Target, bacterial 2,3,4,5-tetrahydropyridine-2,6-dicarboxylate N-acetyltransferase: MLVKTVNGKMPLIPEDCYVAENATIVGDVIFGKECSVWFNAVVRGDVHSIRIGNKVNIQDGAVIHCTYLKHPTEIGNNVSIGHKAIVHGCTIKDNVLIGMGAIVMDGCVVESNSIVAAGSVVTQNTVVESGTIYAGIPAKKVKDMNQSDFAGEIERISNNYVMYSSWFKE

Starting design, a 71-residue minibinder: GERRRELEELIRRMMAEYRLTMEQLMKMTPDRLEQVVEHWLEQNGLDSPERRRAMSAVLKEIVAEAAERRR

In silico complex, binder last:
Amino acid sequence: MLVKTVNGKMPLIPEDCYVAENATIVGDVIFGKECSVWFNAVVRGDVHSIRIGNKVNIQDGAVIHCTYLKHPTEIGNNVSIGHKAIVHGCTIKDNVLIGMGAIVMDGCVVESNSIVAAGSVVTQNTVVESGTIYAGIPAKKVKDMNQSDFAGEIERISNNYVMYSSWFKE
Amino acid sequence: GERRRELEELIRRMMAEYRLTMEQLMKMTPDRLEQVVEHWLEQNGLDSPERRRAMSAVLKEIVAEAAERRR
Repeated sequence: MLVKTVNGKMPLIPEDCYVAENATIVGDVIFGKECSVWFNAVVRGDVHSIRIGNKVNIQDGAVIHCTYLKHPTEIGNNVSIGHKAIVHGCTIKDNVLIGMGAIVMDGCVVESNSIVAAGSVVTQNTVVESGTIYAGIPAKKVKDMNQSDFAGEIERISNNYVMYSSWFKE
Repeated sequence: GERRRELEELIRRMMAEYRLTMEQLMKMTPDRLEQVVEHWLEQNGLDSPERRRAMSAVLKEIVAEAAERRR
């Protein structure tokens, strides 16, 4: 893995996290426990801060970045960031799935217990409501979800990535 | 006192979890030390305004003492 200090700020990665050998983590990034950062993913906290909660998986080729001095990126607990997703200058609350190839833009708030569908573009300053699925370009609410079904599916994915990461720790 | 010991134990846990050395902490600004404490407390379900202030204060004191000894 490439872990790089920028402007005196070293990424802080708890010991129980998995980081793939070709992932890149830069600058002002602080992780919670039991996170995983997968192959070719980039987490770049050079122009602003990135704060990540517990049990977050950042899948292959995903990009987490910020807007210079304007928009940090904040990610809560039990969040899945799908393959090649882009999470940029926004707040993602707890128990959220960002589908593969989705883009979440500056100033967005993705509320807890929600899903951004694969390939969707959540445009600037959009609020993705708790308990819903947003989809499309631009992303719009397409479905209300049962909270128990949603929480179980998101938690299952997060737990699966903890298990997957254990295969690489030997 | 007992409160101080409790805070020092939390600092020790945080340092172990992040694999932080005193040398690394000494390179951080006071604001960064506060941010690290804040995030760690939040992620461990231990955050409160009182604990955040107290733990940050003790950490800054420990770092300052360590910096003094290295001269």

The site on the target comprised strand residues V29, I30, F31, R51 and I52 and nearby loops, which contributed nonpolar M10, L12, I13 and P14 and polar K9, E15, D28, K33 and N54. From the binder's first helix and the following loop, E17 and R19 met target E15, Y18 lay against target L12, P14 and I30, and L20 touched target L12. Binder Q24, in the second helix, rested on target M10, while the third helix presented R32, Q35, V36, H39, Q43 and N44. All structures and outcomes here are predictions drawn from modeled interfaces, not measurements.

Step 1 combined the binder changes E17->L and R32->S, and was predicted to be very harmful. E17 had made a backbone-to-backbone hydrogen bond with target E15, while R32 had formed a salt bridge with target D28 and a hydrogen bond to the backbone of target M10. The variant could not be placed reliably. Serine lacks arginine's reach and charge, a plausible cause, although neither change was tested alone.

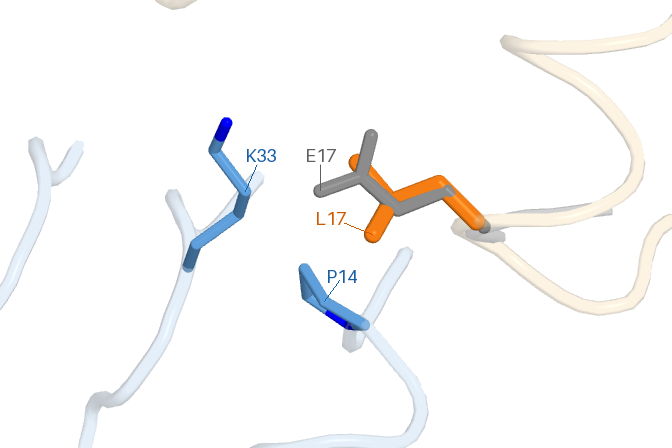
E17->L beside target P14 and K33, with the old side chain gray, the new one orange and target residues blue. Here and below, any dashes link polar atoms that lie close in one sampled model; the text counts only contacts that most of the models share.

In step 2, N44->L in the third helix was predicted to be harmful. The asparagine had hydrogen-bonded to target K33, whereas leucine found no lasting partner. A new salt bridge between binder E17 and target K33 apparently did not compensate, suggesting that position 44 benefited from a polar group able to accept a hydrogen bond from the lysine.

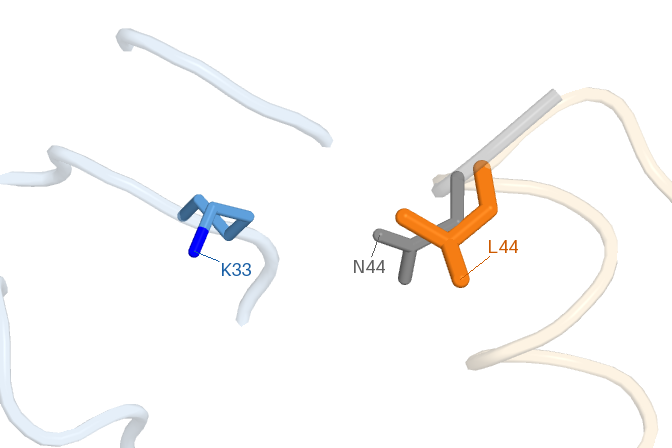
N44->L beside target K33.

Step 3, Y18->V, also gave a harmful prediction. The tyrosine had covered target L12, P14 and I30, but valine only grazed target L12, I13 and P14. Binder L20 also lost target L12, and binder H39 lost its hydrogen bond to the target I30 backbone. The short, branched side chain probably could not span this nonpolar patch.

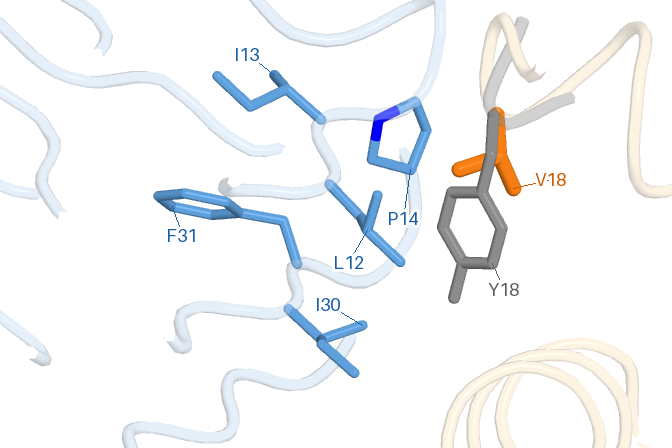
Y18->V among target L12, I13, P14, I30 and F31.

E17->Y and Y18->F, paired in step 4, were predicted to be severely harmful. No dependable binding arrangement emerged, so new contacts could not be assigned. Phenylalanine kept the ring that had lain on target L12 and P14, which left the missing hydroxyl, the added bulk at position 17, or both as possible causes.

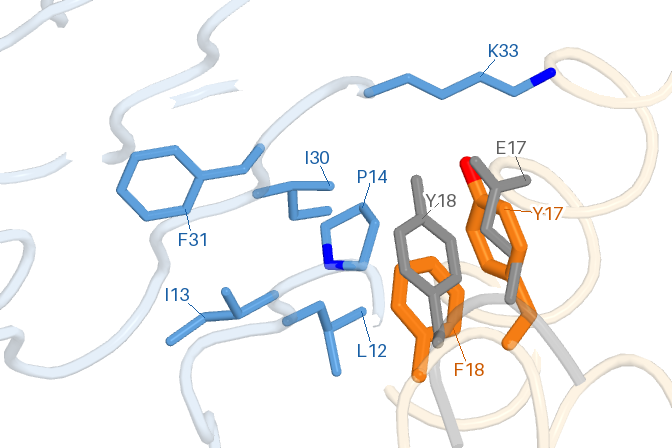
Y18->F and E17->Y near target L12, P14, I30 and K33.

Step 5 joined E17->Y with L20->F, and the predicted effect was very harmful. Y17 kept the backbone bond to target E15 and leaned on target P14 and E15, while F20 reached target M10 as well as L12. Although new hydrogen bonds appeared elsewhere, binder Y18 left target I30, and binder Q35 and H39 lost hydrogen bonds to target R51 and I30, respectively. The larger rings may have gained local contact at the expense of the overall fit.

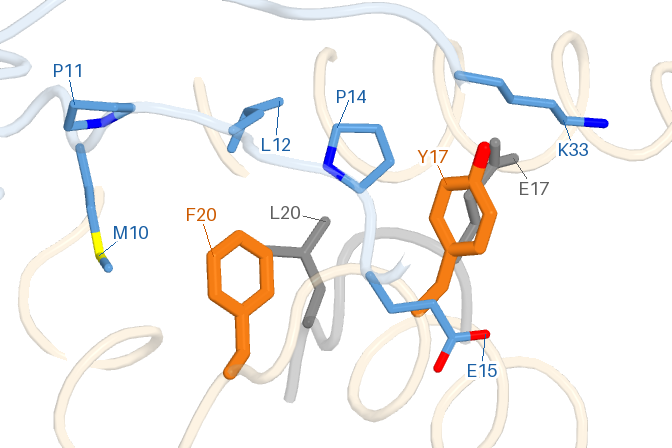
E17->Y and L20->F near target M10, L12, P14, E15 and K33.

For step 6, Y18->A with R19->M, the prediction was strongly harmful. The binder had no trustworthy position on the target. Alanine removed the ring from the nonpolar patch, and methionine removed a positive charge beside target E15. The first loss echoed step 3, but either could have contributed.

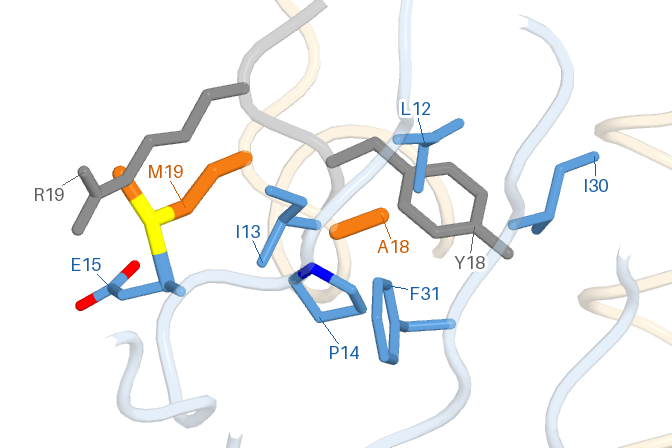
Y18->A and R19->M near target L12, P14, E15 and I30.

E17->H, made alone in step 7, was predicted to be harmful. Histidine retained the backbone bond to target E15 and added contact with target P14 and K33. As in step 5, however, binder Y18 slipped off target I30, and binder Q35 and H39 lost their hydrogen bonds to target R51 and I30. A ring at position 17 may have shifted how the binder sat.

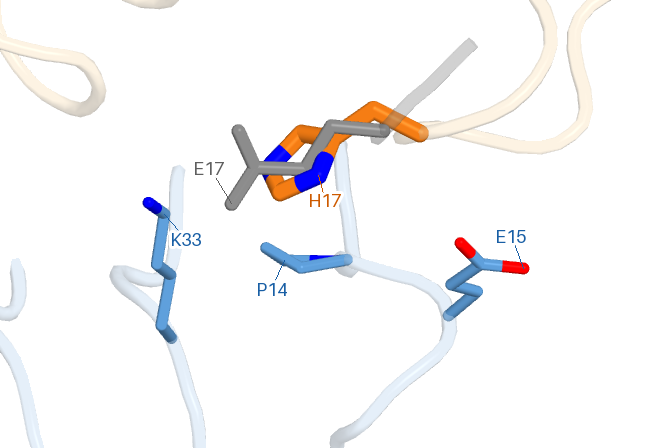
E17->H beside target P14, E15 and K33.

Step 8 introduced H39->M in the third helix, a change predicted to be harmful. Histidine had hydrogen-bonded to the backbone of target I30 and I52. Methionine still lay against target I30 and R51 but made neither bond, and binder Y18, R32 and Q43 each lost some packing, though Q43 gained a hydrogen bond. The target's strand backbone seemed to prefer a polar partner.

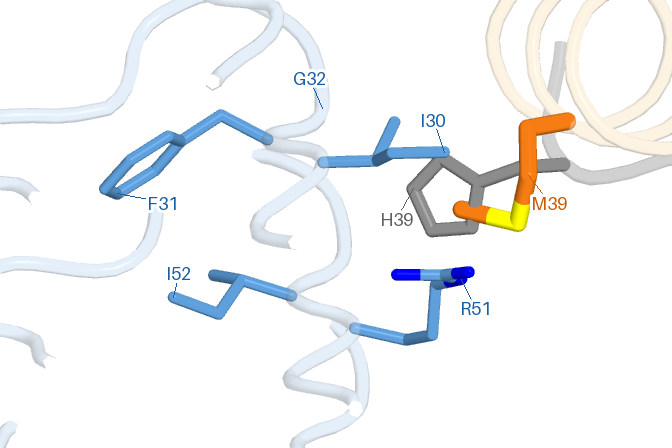
H39->M beside target I30, F31, G32, R51 and I52.

In step 9, Y18->Q and L20->F together were predicted to be highly harmful. The modeled complex was too uncertain to show new contacts. Both original residues had rested on target L12, and a flexible amide was probably a poor substitute for the tyrosine ring there, although the bulkier F20 may have shared the blame.

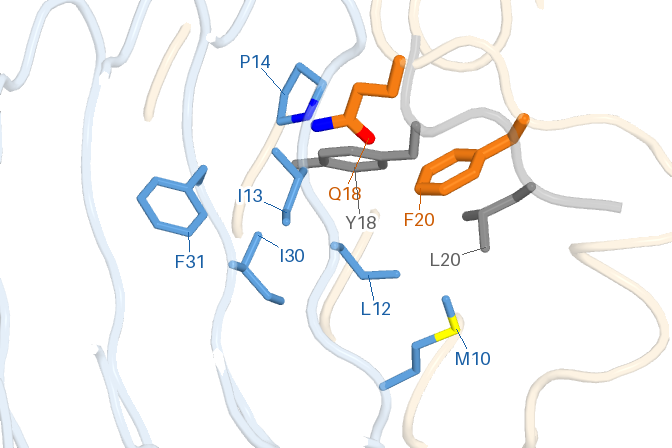
Y18->Q and L20->F near target M10, L12, P14 and I30.

Step 10, E42->R in the third helix, was predicted to be helpful, and the variant replaced the starting design as the running best. Neither side chain held a steady contact with the target, and binder H39 lost its bond to the target I30 backbone, so the contacts did not explain the gain. The charge reversal might have acted at longer range or within the binder.

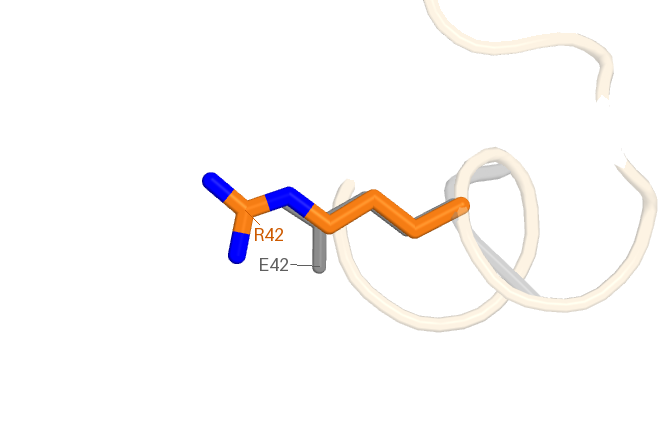
E42->R, with no target residue near enough to be drawn.

Applied to that running best in step 11, Y18->V and L20->H were predicted to be very harmful. No reliable placement was found. Valine had already fared poorly alone, and putting a more polar histidine where leucine had met target L12 plausibly compounded the loss of nonpolar contact.

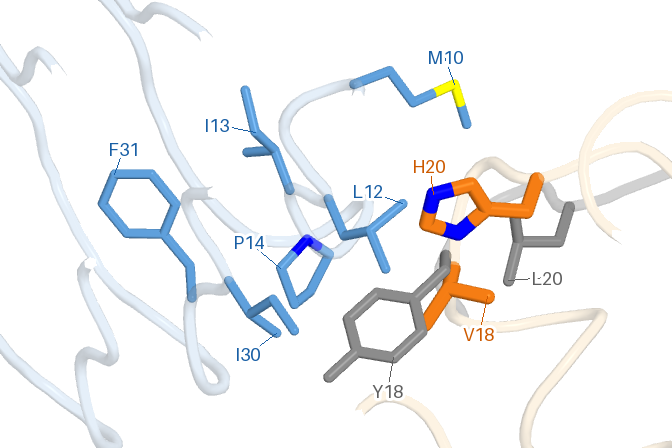
Y18->V and L20->H, laid onto the earlier design's pose, near target M10, L12, P14 and I30.

Step 12 made L7->P and E17->Q in the first helix, a pair predicted to be helpful, and both joined R42 in the running best. Glutamine preserved the backbone bond to target E15 and the contact that E17 by then made with target K33, and it added target P14. Position 7 had no steady target contact before or after. A neutral side chain of glutamate's size may have suited position 17, but proline, which tends to disrupt helices, could also have altered the binder's shape.

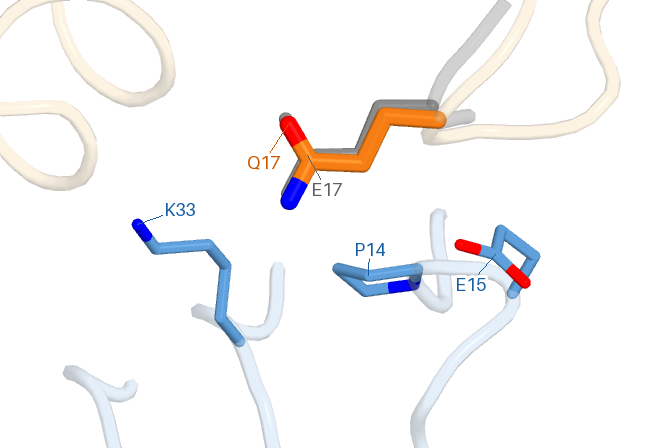
E17->Q beside target P14, E15 and K33.

The prediction for step 13, V36->F with Q43->A, was helpful, and both third-helix changes were carried forward. Phenylalanine offered a larger nonpolar surface to target L12, which valine had also touched. Alanine gave up glutamine's side-chain contacts around target G32, G53 and N54, but its backbone still bonded to target N54. Binder Y18 traded target I30 for I13 and a hydrogen bond to the target F31 backbone, binder R19 exchanged a hydrogen bond to target E15 for a salt bridge, and binder Q17 left target P14. This resettling may have produced the gain, which could not be assigned to either change.

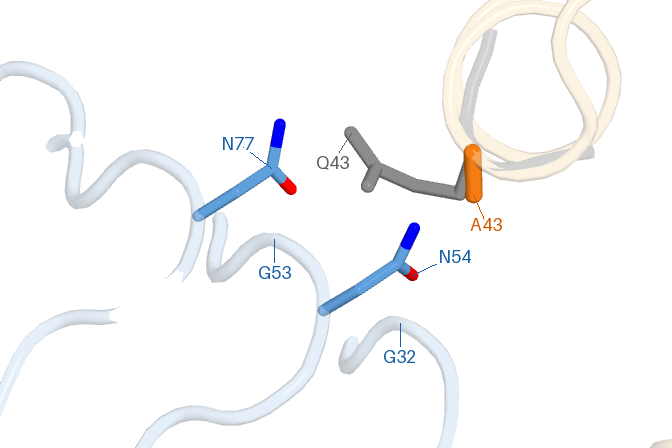
Q43->A beside target G32, G53, N54 and N77.

L20->V and R32->K, in step 14, were predicted to be harmless but of no clear benefit, so the running best stayed as it was. Valine only brushed target M10 and L12. Lysine lost arginine's contacts with target K9 and M10, yet kept the salt bridge to target D28 and touched target I30. Retaining the positive charge may have been enough at position 32.

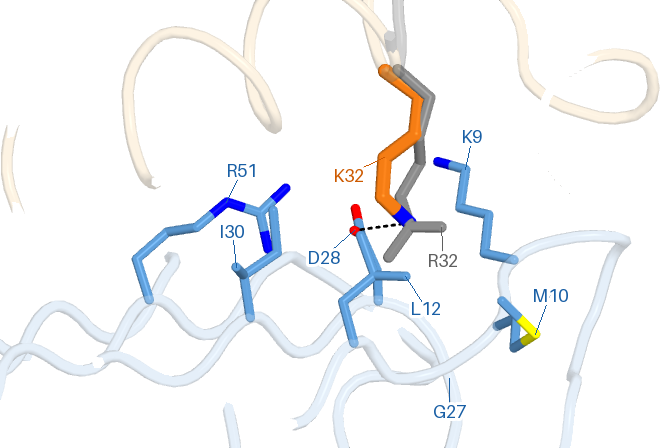
R32->K near target K9, M10, D28, I30 and R51.

Step 15 combined Q17->M and H39->M, with a very harmful predicted result. M17 kept glutamine's contacts and added target P14, whereas M39 lost histidine's contact with target F31 and its hydrogen bond to the target I52 backbone. In light of step 8, position 39 was the likelier cause, though a cost at position 17 was not excluded.

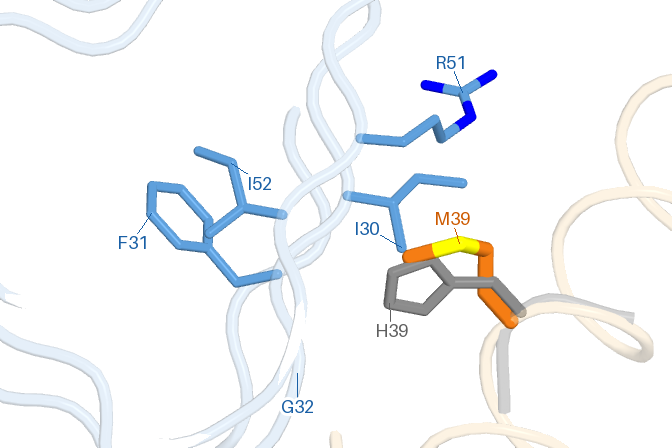
H39->M among target I30, F31, G32, R51 and I52.

In step 16, Q24->M and H39->R were predicted to be severely harmful. The variant had no credible bound arrangement. Q24 had rested on target M10, and H39 on target I30, F31 and R51. A long, positive arginine might have been crowded there or repelled by target R51, but the two changes were not separated.

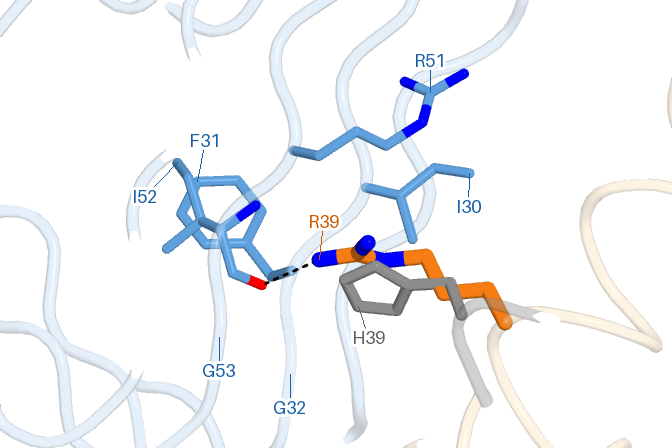
H39->R among target I30, F31, R51, I52 and G53.

The best design overall carried L7->P, E17->Q, V36->F, E42->R and Q43->A, and was predicted to bind far better than the start, through a confidently modeled interface: GERRREPEELIRRMMAQYRLTMEQLMKMTPDRLEQFVEHWLRANGLDSPERRRAMSAVLKEIVAEAAERRR

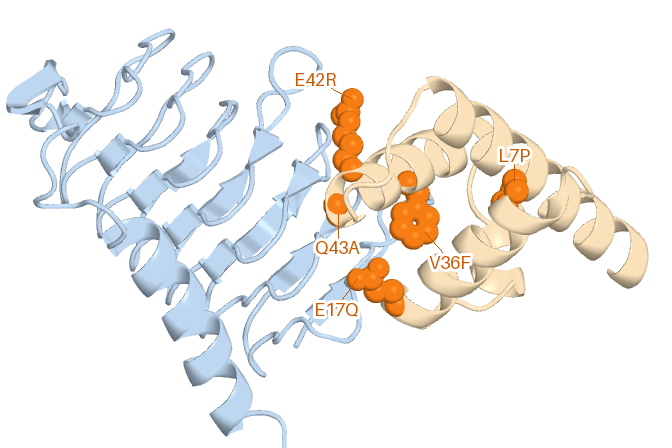
The final complex, with the target pale blue, the binder pale orange and side chains that differ from the start as orange spheres.

Taken together, the predictions favored a binder that covered the target's L12 to P14 patch with tyrosine at position 18, supported by an aliphatic residue at 20 and a nonpolar one at 36. Around that patch they favored polar partners: histidine at 39 for the target I52 backbone, asparagine at 44 for target K33, and probably positive charges at 32 and 19 for target D28 and E15. Arginine at 42 was favored without steady contact, while P7 with Q17, and F36 with A43, were supported only as pairs. The predictions argued against shrinking position 18, placing a ring at 17, or putting nonpolar side chains at 39 or 44. Rings at 20 and arginine at 39 also looked unfavorable, although they appeared only alongside other changes.